The surface this antibody Fv covers belongs to a TfoX N-terminal domain-containing protein from Alphaproteobacteria. It takes in several strands, a loop bearing an exposed phenylalanine, a second loop with acidic residues, and part of a basic tail.

Target sequence: MGHDPKELQTVMAAACPPDLELGFRPMFGGIMGYAAGQAFASLSNVGLALKMTGADHAAMRAVPDVRPLRYEPDDPPSKSYLLVPDAMLSDRDSLRSWIARSAAGLKPTTRTPRKKLSEGK

Starting design: VH: EVQLVQSGAEVKKPGASVKVSCKASGYTFTNFYIHWVRQAPGQGLEWIGGIDADSGKPIYRRKFQGRVTMTADTSTSTVYMELSSLRSEDTAVYYCAREFEPAFAYWGQGTLVTVSS VL: DVQVTQSPSSLSASVGDRVTITCRSSQSDGSYYVNNLLSWYLHKPGKAPQLLIYEVSDRASGVPDRFSGSGSGTDFTLTISSLQPEDFATYYCMQVDGYFVTFGQGTKVEIK

The predicted pose of the binder on its target:
């Protein structure tokens, strides 16, 4: 609950697989991360959360201290977004692996405006 | 529990201004944007704009630029929306809403603004 | 600017019917890029809108399983698998792009 979205963006970009088309856009409440035009990461004062589905969601949920995204204690938990614990933020190889798995579960866009996506790098 | 409580109904003449309030509770006010959405009789939902409750910086839909002012008072956890130079087509129910995962899960009860000549 | 168009504008259905509503979301400058920050709302007269689906397919808390969302690119669908009496309402999709929000024009679901 004390994270800086800009610092999280730097951490995520450094960990991200080099061939992933990573973009970021400011959003209400923080920064949204995109993989090939699809939203998959929430960067806010509560932390870095990755969108996970299916078996990958269950696998990440089993990692110690992983919790569903909640912006406030009384909000319903996100069904798909999982918060990365601080220990994982410091573990670049682990973070890269979960970023790659999150991105692999996304659907491709129909078409991407080249100017908008290149600005997010 | 998140709650957004709006000020009561208003009746205005054309050319006047109206200021609607939205008092937030049950969450950290400065962590979220508050948005304003309206529905005129027989019409759909229309986004007016949003305000960052922390910085007080608003973003308005172009249609409303120059007629709308949104402000936030962190000491009372209240957002205000003022619409000026009212016309009859501004008659609508006005809602405030808080975001959740870039969607609006929390809404005020609505404020009817009637502009009658 | 994002443009959002719903289809149909209205429909008549009976309890138990499968209902499908579509939403097309595209950029006004002719680009086809759309993101997955698309949500669906139910709205009844005299009540605030109710979030049903966010990020294309995720049900909001307390929303029944009969509501599902799908789609990608520019084309998105809300499906009600078996319409119930409380589902007669107007439905809206909503696209977020950066700070800007655009609603579809709405689809009124009426009892046949």
């Amino acid at each position: 609950m004390g994270h800086d979205p800009k610092e999280l963006q730097t951490v995520m970009a450094a960990a991200c697989p080099p061939d992933l088309e990573l973009g970021f856009r400011p959003m209400f409440g923080g920064i949204m991360g995109y993989a090939a035009g699809q939203a998959f990461a929430s960067l806010s004062n509560v932390g870095l959360a990755l969108k996970m589905t299916g078996a990958d969601h269950a696998a990440m949920r089993a990692v110690p201290d992983v919790r569903p995204l909640r912006y406030e204690p009384d909000d319903p938990p996100s069904k798909s977004y999982l918060l990365v614990p601080d220990a994982m933020l410091s573990d670049r190889d682990s973070l890269r692996s979960w970023i790659a798995r999150s991105a692999a579960g996304l659907k491709p866009t129909t078409r991407t405006p080249r100017k908008k996506l290149s600005e997010g790098k | 529990e998140v709650q957004l409580v709006q000020s009561g109904a208003e009746v205005k003449k054309p050319g006047a201004s109206v200021k609607v309030s939205c008092k937030a509770s049950g969450y950290t006010f400065t962590n979220f944007y508050i948005h304003w959405v309206r529905q005129a009789p027989g019409q759909g939902l229309e986004w007016i704009g949003g305000i960052d409750a922390d910085s007080g910086k608003p973003i308005y839909r172009r249609k409303f630029q120059g007629r709308v002012t949104m402000t936030a008072d962190t000491s009372t956890s209240t957002v205000y929306m003022e619409l000026s130079s009212l016309r009859s087509e501004d008659t609508a129910v006005y809602y405030c809403a808080r975001e959740f995962e870039p969607a609006f899960a929390y809404w005020g009860q609505g404020t009817l603004v009637t502009v009658s000549s | 600017d994002v443009q959002v168009t719903q289809s149909p504008s209205s429909l008549s259905a009976s309890v138990g019917d499968r209902v499908t509503i579509t939403c097309r979301s595209s950029q006004s400058d002719g680009s086809y890029y759309v993101n997955n920050l698309l949500s669906w709302y139910l709205h009844k007269p005299g009540k605030a809108p109710q979030l049903l689906i966010y990020e294309v397919s995720d049900r909001a808390s307390g929303v029944p399983d009969r509501f599902s969302g799908s789609g990608s690119g520019t084309d998105f669908t809300l499906t009600i698998s078996s319409l119930q009496p409380e589902d007669f309402a107007t439905y809206y999709c909503m696209q977020v792009d950066g700070y800007f929000v655009t609603f579809g024009q709405g689809t009124k679901v009426e009892i046949k």

HC and LC mark the binder's heavy and light chains, and numbering runs sequentially along each chain. All structures and binding effects here come from computation rather than measurement. Each variant is built on and compared with the reference, meaning the best design so far.

Q: HC Y33L comes with LC Y33W. HC Y33 rests against target F28, while LC Y33 hydrogen-bonds to the backbone of target G37 and lies against G37, R111 and P113. Which direction does predicted binding move?

A: Downward, so the reference stands. The variant cannot be placed reliably on the target. Leucine loses an aromatic face and tryptophan loses a hydroxyl while adding bulk, so either edit could be responsible.

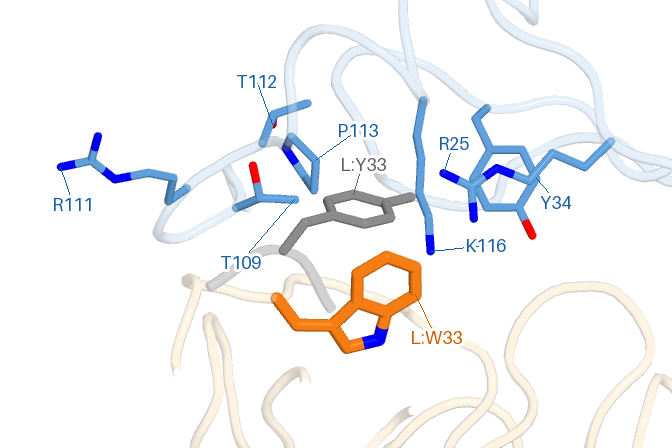
LC Y33W is overlaid on the earlier pose near target R111 and P113, with the old side chain gray, the new one orange and target residues blue. Throughout, dashed lines are the polar contacts of just the one model drawn; the text follows the consensus of the predictions, so the two can differ.

Q: LC Q27I changes a residue with no consistent target contact, and LC D58G one that hydrogen-bonds to target S80. Before the pair goes on the order sheet, is it expected to hurt binding?

A: Yes, predicted binding suffers, and neither edit is kept. No dependable structure emerges. Glycine cannot supply the side-chain bond to target S80, which is a plausible cause, though the isoleucine may contribute.

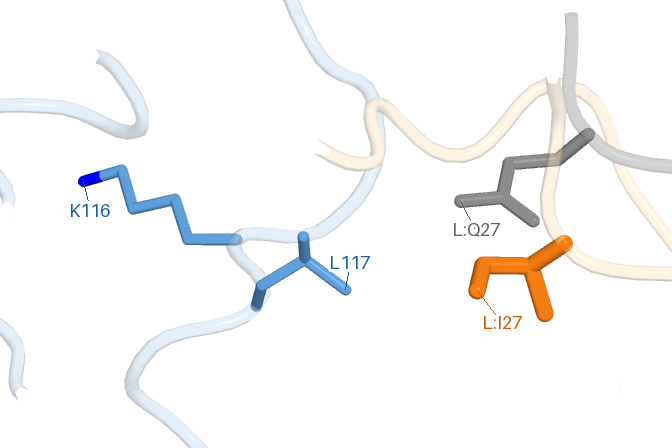
LC Q27I is shown with target K116 and L117.

Q: LC Y33E replaces the tyrosine against target G37, R111 and P113. LC N36Y replaces an asparagine that fits against target Q38 and A39 and hydrogen-bonds to the A39 backbone. Is the pair predicted to be affinity-enhancing, affinity-reducing or affinity-neutral?

A: Affinity-reducing in the model, so both are dropped. The binding arrangement is uncertain. Glutamate may be a poor substitute for a ring even near basic residues, or tyrosine may be too large for the asparagine's place.

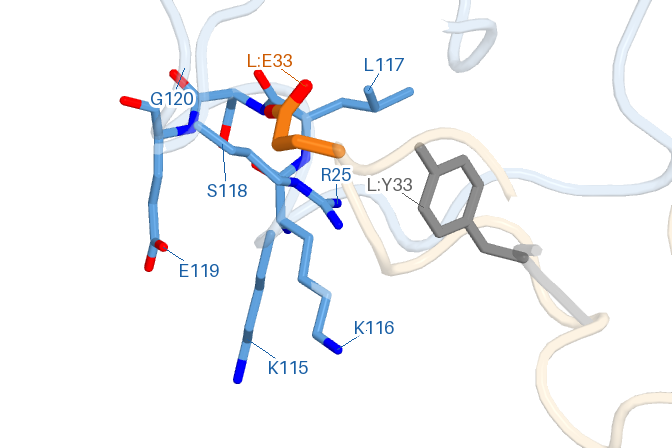
LC Y33E is overlaid on the earlier pose with target R25, K116 and L117.

Q: LC Y32R replaces a CDR-L1 tyrosine that only grazes target R111. Which way does computed binding move?

A: It stays about flat, and the reference is retained. The arginine finds no lasting partner, and LC Y33 loses its packing against target P113. Neither that packing nor the original ring seems to contribute much here.

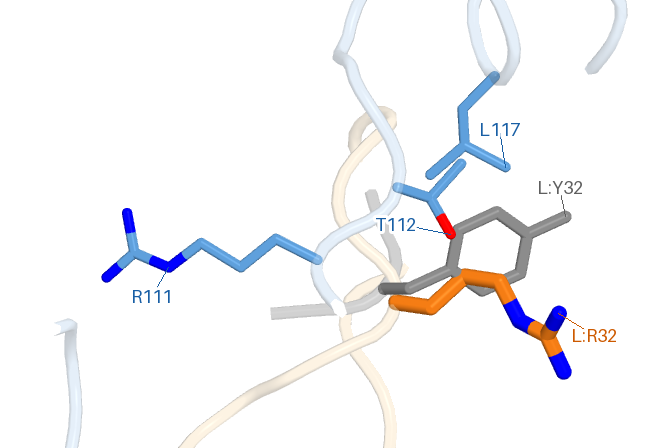
LC Y32R appears with target R111, T112 and L117.

Q: LC D97S edits the CDR-L3 aspartate that forms a salt bridge with target R25. Is it predicted to hurt binding?

A: Yes, modelled binding weakens, so the aspartate stays. The serine's contacts cannot be assigned with confidence. Since this edit comes alone, it suggests that target R25 needs a negatively charged partner, which a neutral hydroxyl cannot replace.

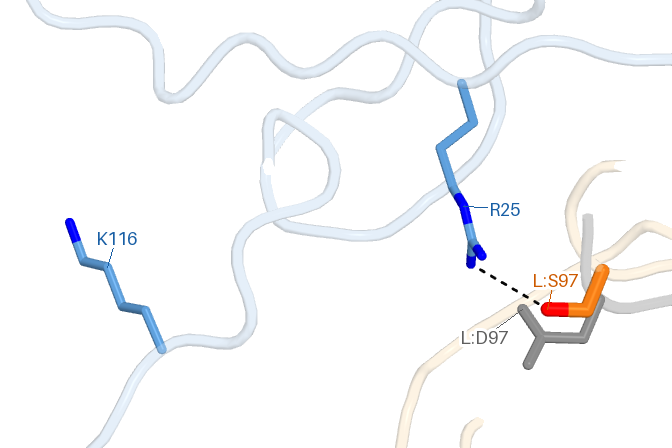
LC D97S is shown with target R25 and K116.

Q: HC F32H changes a CDR-H1 ring that lies against target Y71 and E72. Is its predicted effect affinity-enhancing, affinity-reducing or affinity-neutral?

A: Affinity-enhancing, as computed, and this variant becomes the reference. Histidine keeps both contacts and adds a hydrogen bond to target E72. The likely advantage is that it remains a flat ring while offering the carboxylate a donor, which phenylalanine's side chain lacks.

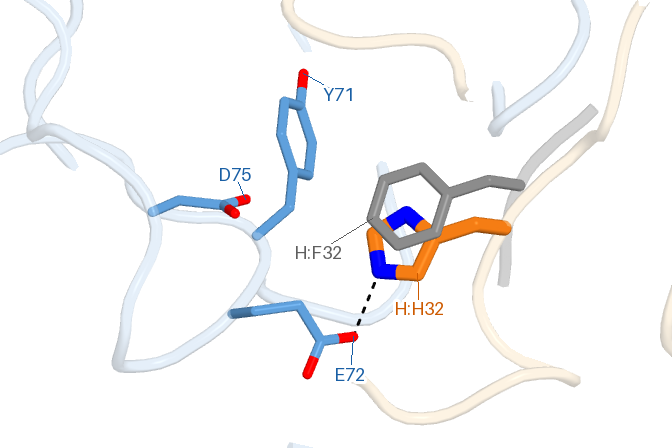
HC F32H is shown with target Y71, E72 and D75.

Q: LC Y33V replaces a tyrosine that, in the current reference, just brushes target P113. Which direction does predicted binding move?

A: Downward, and the tyrosine is retained. Valine makes no stable target contact, and on the other chain HC Y33 loses contact with target G29. So faint an original contact explains little, although the large ring may help position its loop.

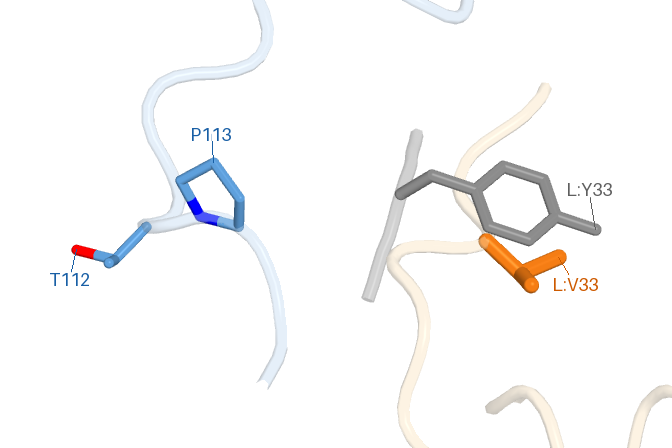
LC Y33V appears with target T112 and P113.

Q: LC V34G replaces a valine touching target T109, and LC Y99N a tyrosine lying across target P26, M27 and F28. Before ordering them, should we expect binding to suffer?

A: No, predicted binding improves greatly, and both edits enter the reference. LC N99 touches target F28 and hydrogen-bonds to its backbone, while LC G34 skims target Y34 and G37. HC P102 and LC V96 also gain contact with target F28. Meanwhile HC H32, HC Y33 and HC P102 lose their packing against target Y71, G29 and M32, respectively. The smaller side chains may let the binder close around target F28, but neither edit can be credited alone.

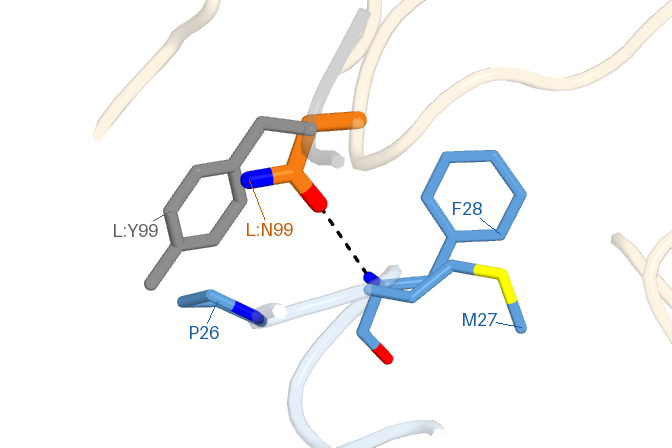
LC Y99N is shown with target P26, M27 and F28.

Q: LC Y33D changes a tyrosine now resting on target L117, and LC L37D a leucine against target M27 and A39. Does the model class the pair as affinity-enhancing, affinity-reducing or affinity-neutral?

A: Strongly affinity-reducing in the prediction, so the reference holds. There is no trustworthy bound structure. Both edits put charge against nonpolar groups, where shedding water is probably costly and little is gained in return.

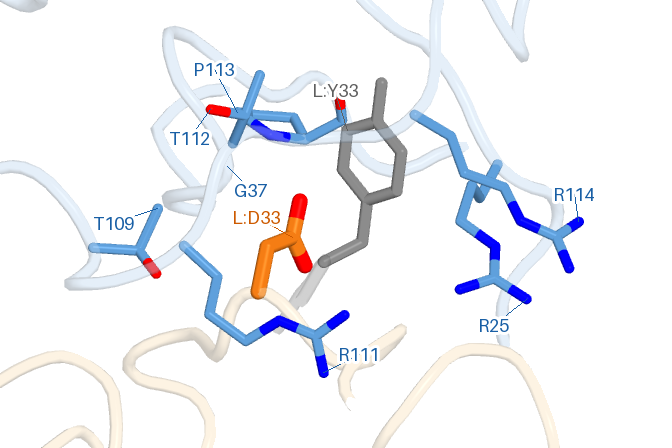
LC Y33D is overlaid on the earlier pose with target R25, G37 and R111.

Q: HC Y106T replaces a CDR-H3 tyrosine hydrogen-bonded to target D75, and LC L37I replaces the leucine against target M27 and A39. Which way does modelled binding move?

A: Sharply downward, and both edits are discarded. The variant's placement is unresolved. Threonine is probably too short to reach target D75, and isoleucine's branch near the backbone may spoil the leucine's fit. These effects cannot be separated.

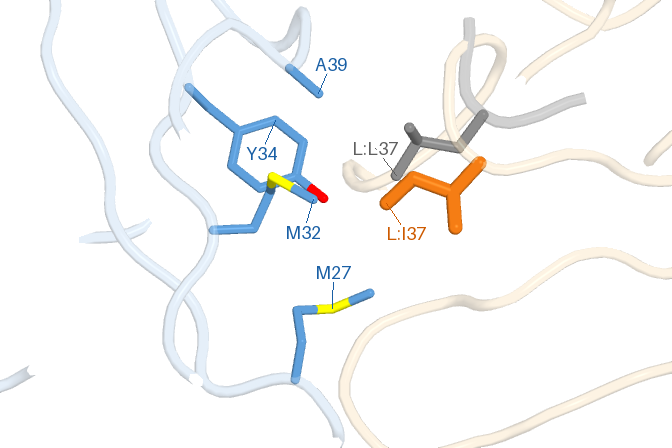
LC L37I appears with target M27, M32, Y34 and A39.

Q: LC D29N alters a CDR-L1 aspartate in marginal contact with target R114. Is it expected to hurt binding?

A: No, it is essentially neutral in the model, and the reference is unchanged. Asparagine touches target R114 just as lightly, while LC L37 loses contact with target M27. A charge so loosely paired appears to add little.

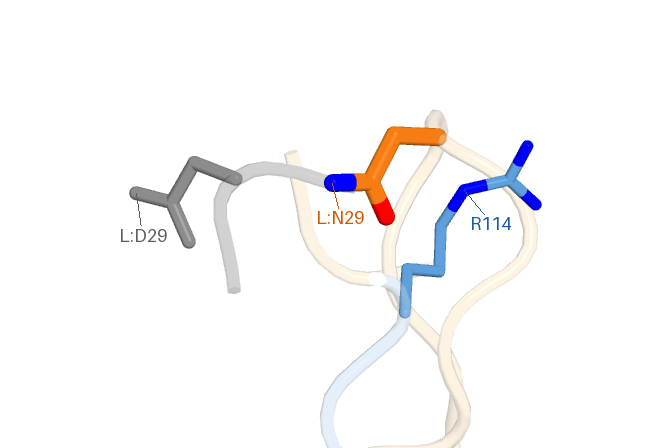
LC D29N is shown with target R114, with the old binder overlaid on the new pose.

Q: HC F100N replaces a ring against target D75 and P76. LC E55L replaces a glutamate that forms a salt bridge with target K51 and both touches and hydrogen-bonds to target Y81. Is predicted affinity enhanced, reduced or unchanged?

A: It is greatly reduced, and neither edit carries forward. The model offers no reliable complex. Asparagine gives target P76 less nonpolar surface, and leucine can make neither of the glutamate's polar bonds, so either loss or both may matter.

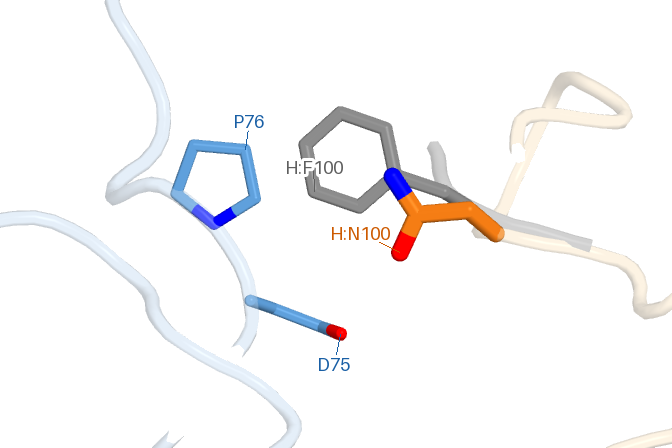
HC F100N is overlaid on the earlier pose with target D75 and P76.

Q: LC N36D changes the asparagine that sits against target Q38 and A39 and bonds to the A39 backbone. Which direction does computed binding move?

A: Far downward, so the asparagine remains. Aspartate keeps the backbone hydrogen bond but loses the packing, and LC E55 loses both its bond and its packing with target Y81. The shape hardly changes, which suggests that the added charge unsettles this polar network.

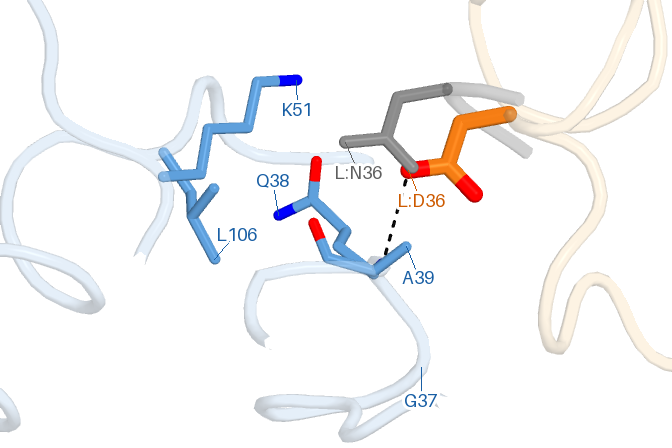
LC N36D is shown with target Q38, A39 and K51.

Q: LC N36I edits that same asparagine beside target Q38 and A39. Before it goes on the order sheet, is it predicted to hurt binding?

A: Yes, predicted binding suffers badly, and the reference stands. No convincing binding arrangement is found. Isoleucine's side chain cannot hydrogen-bond, and together with the aspartate and paired tyrosine results, this points to a site suited to a small, neutral amide.

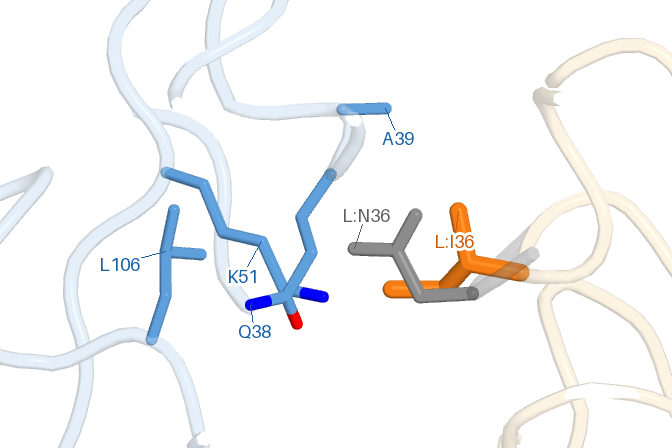
LC N36I appears with target Q38, A39 and K51.

Q: HC F100Y changes the ring against target D75 and P76, and HC E101V a glutamate that touches and hydrogen-bonds to target S78. Is the pair predicted to be affinity-enhancing, affinity-reducing or affinity-neutral?

A: Affinity-enhancing in the model, making this the new reference. Tyrosine keeps the ring's contacts and adds a hydrogen bond to the target P76 backbone, while valine trades target S78 for packing against target Y71. LC Y54 gains a hydrogen bond to the target K79 backbone, and LC D58 one to target S80. LC L37 shifts from target M27 to M32, and HC P102 leaves target F28. The added hydroxyl and the removal of a negative charge near an acidic loop could both help, though neither is tested alone.

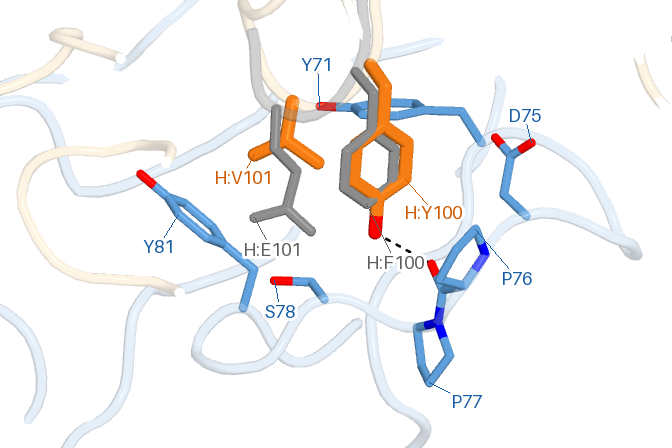
HC F100Y and HC E101V are shown with target Y71, D75, P76 and S78.

The best design overall carries HC F32H, HC F100Y, HC E101V, LC V34G and LC Y99N. It is predicted to bind far better than the start, with a confidently modelled interface.

Final design: VH: EVQLVQSGAEVKKPGASVKVSCKASGYTFTNHYIHWVRQAPGQGLEWIGGIDADSGKPIYRRKFQGRVTMTADTSTSTVYMELSSLRSEDTAVYYCAREYVPAFAYWGQGTLVTVSS VL: DVQVTQSPSSLSASVGDRVTITCRSSQSDGSYYGNNLLSWYLHKPGKAPQLLIYEVSDRASGVPDRFSGSGSGTDFTLTISSLQPEDFATYYCMQVDGNFVTFGQGTKVEIK

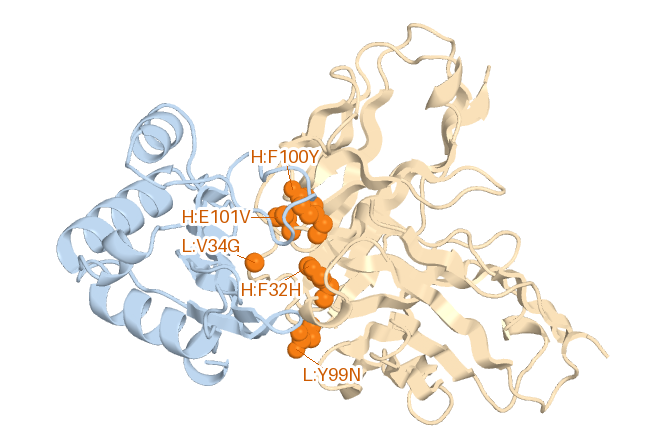
The whole final complex has the target in pale blue, the binder in pale orange and the side chains that differ from the start as orange spheres.

The predictions favor a binder that surrounds target M27 and F28, using HC Y33, HC H35, HC E99, HC P102 and LC V96, with leucine at LC 37 nearby. They also favor a small amide at LC 99, bonded to the target F28 backbone, in combination with glycine at LC 34.

Along the target's acidic loop, they favor rings that can also donate hydrogen bonds: HC H32 for target E72, HC Y106 for target D75, and HC Y100 for the target P76 backbone, alongside a nonpolar HC V101. Acidic partners are preferred at LC 97 for target R25 and, less certainly, at LC 55 for target K51. LC 36 does best as asparagine and LC 33 as tyrosine.

The predictions argue against removing those salt bridges, shrinking the rings at LC 33, HC 100 or HC 106, placing charge against the nonpolar patch, or making LC 36 acidic or hydrophobic. These cautions are firmest at LC 33, LC 36 and LC 97, where single edits isolate the effect.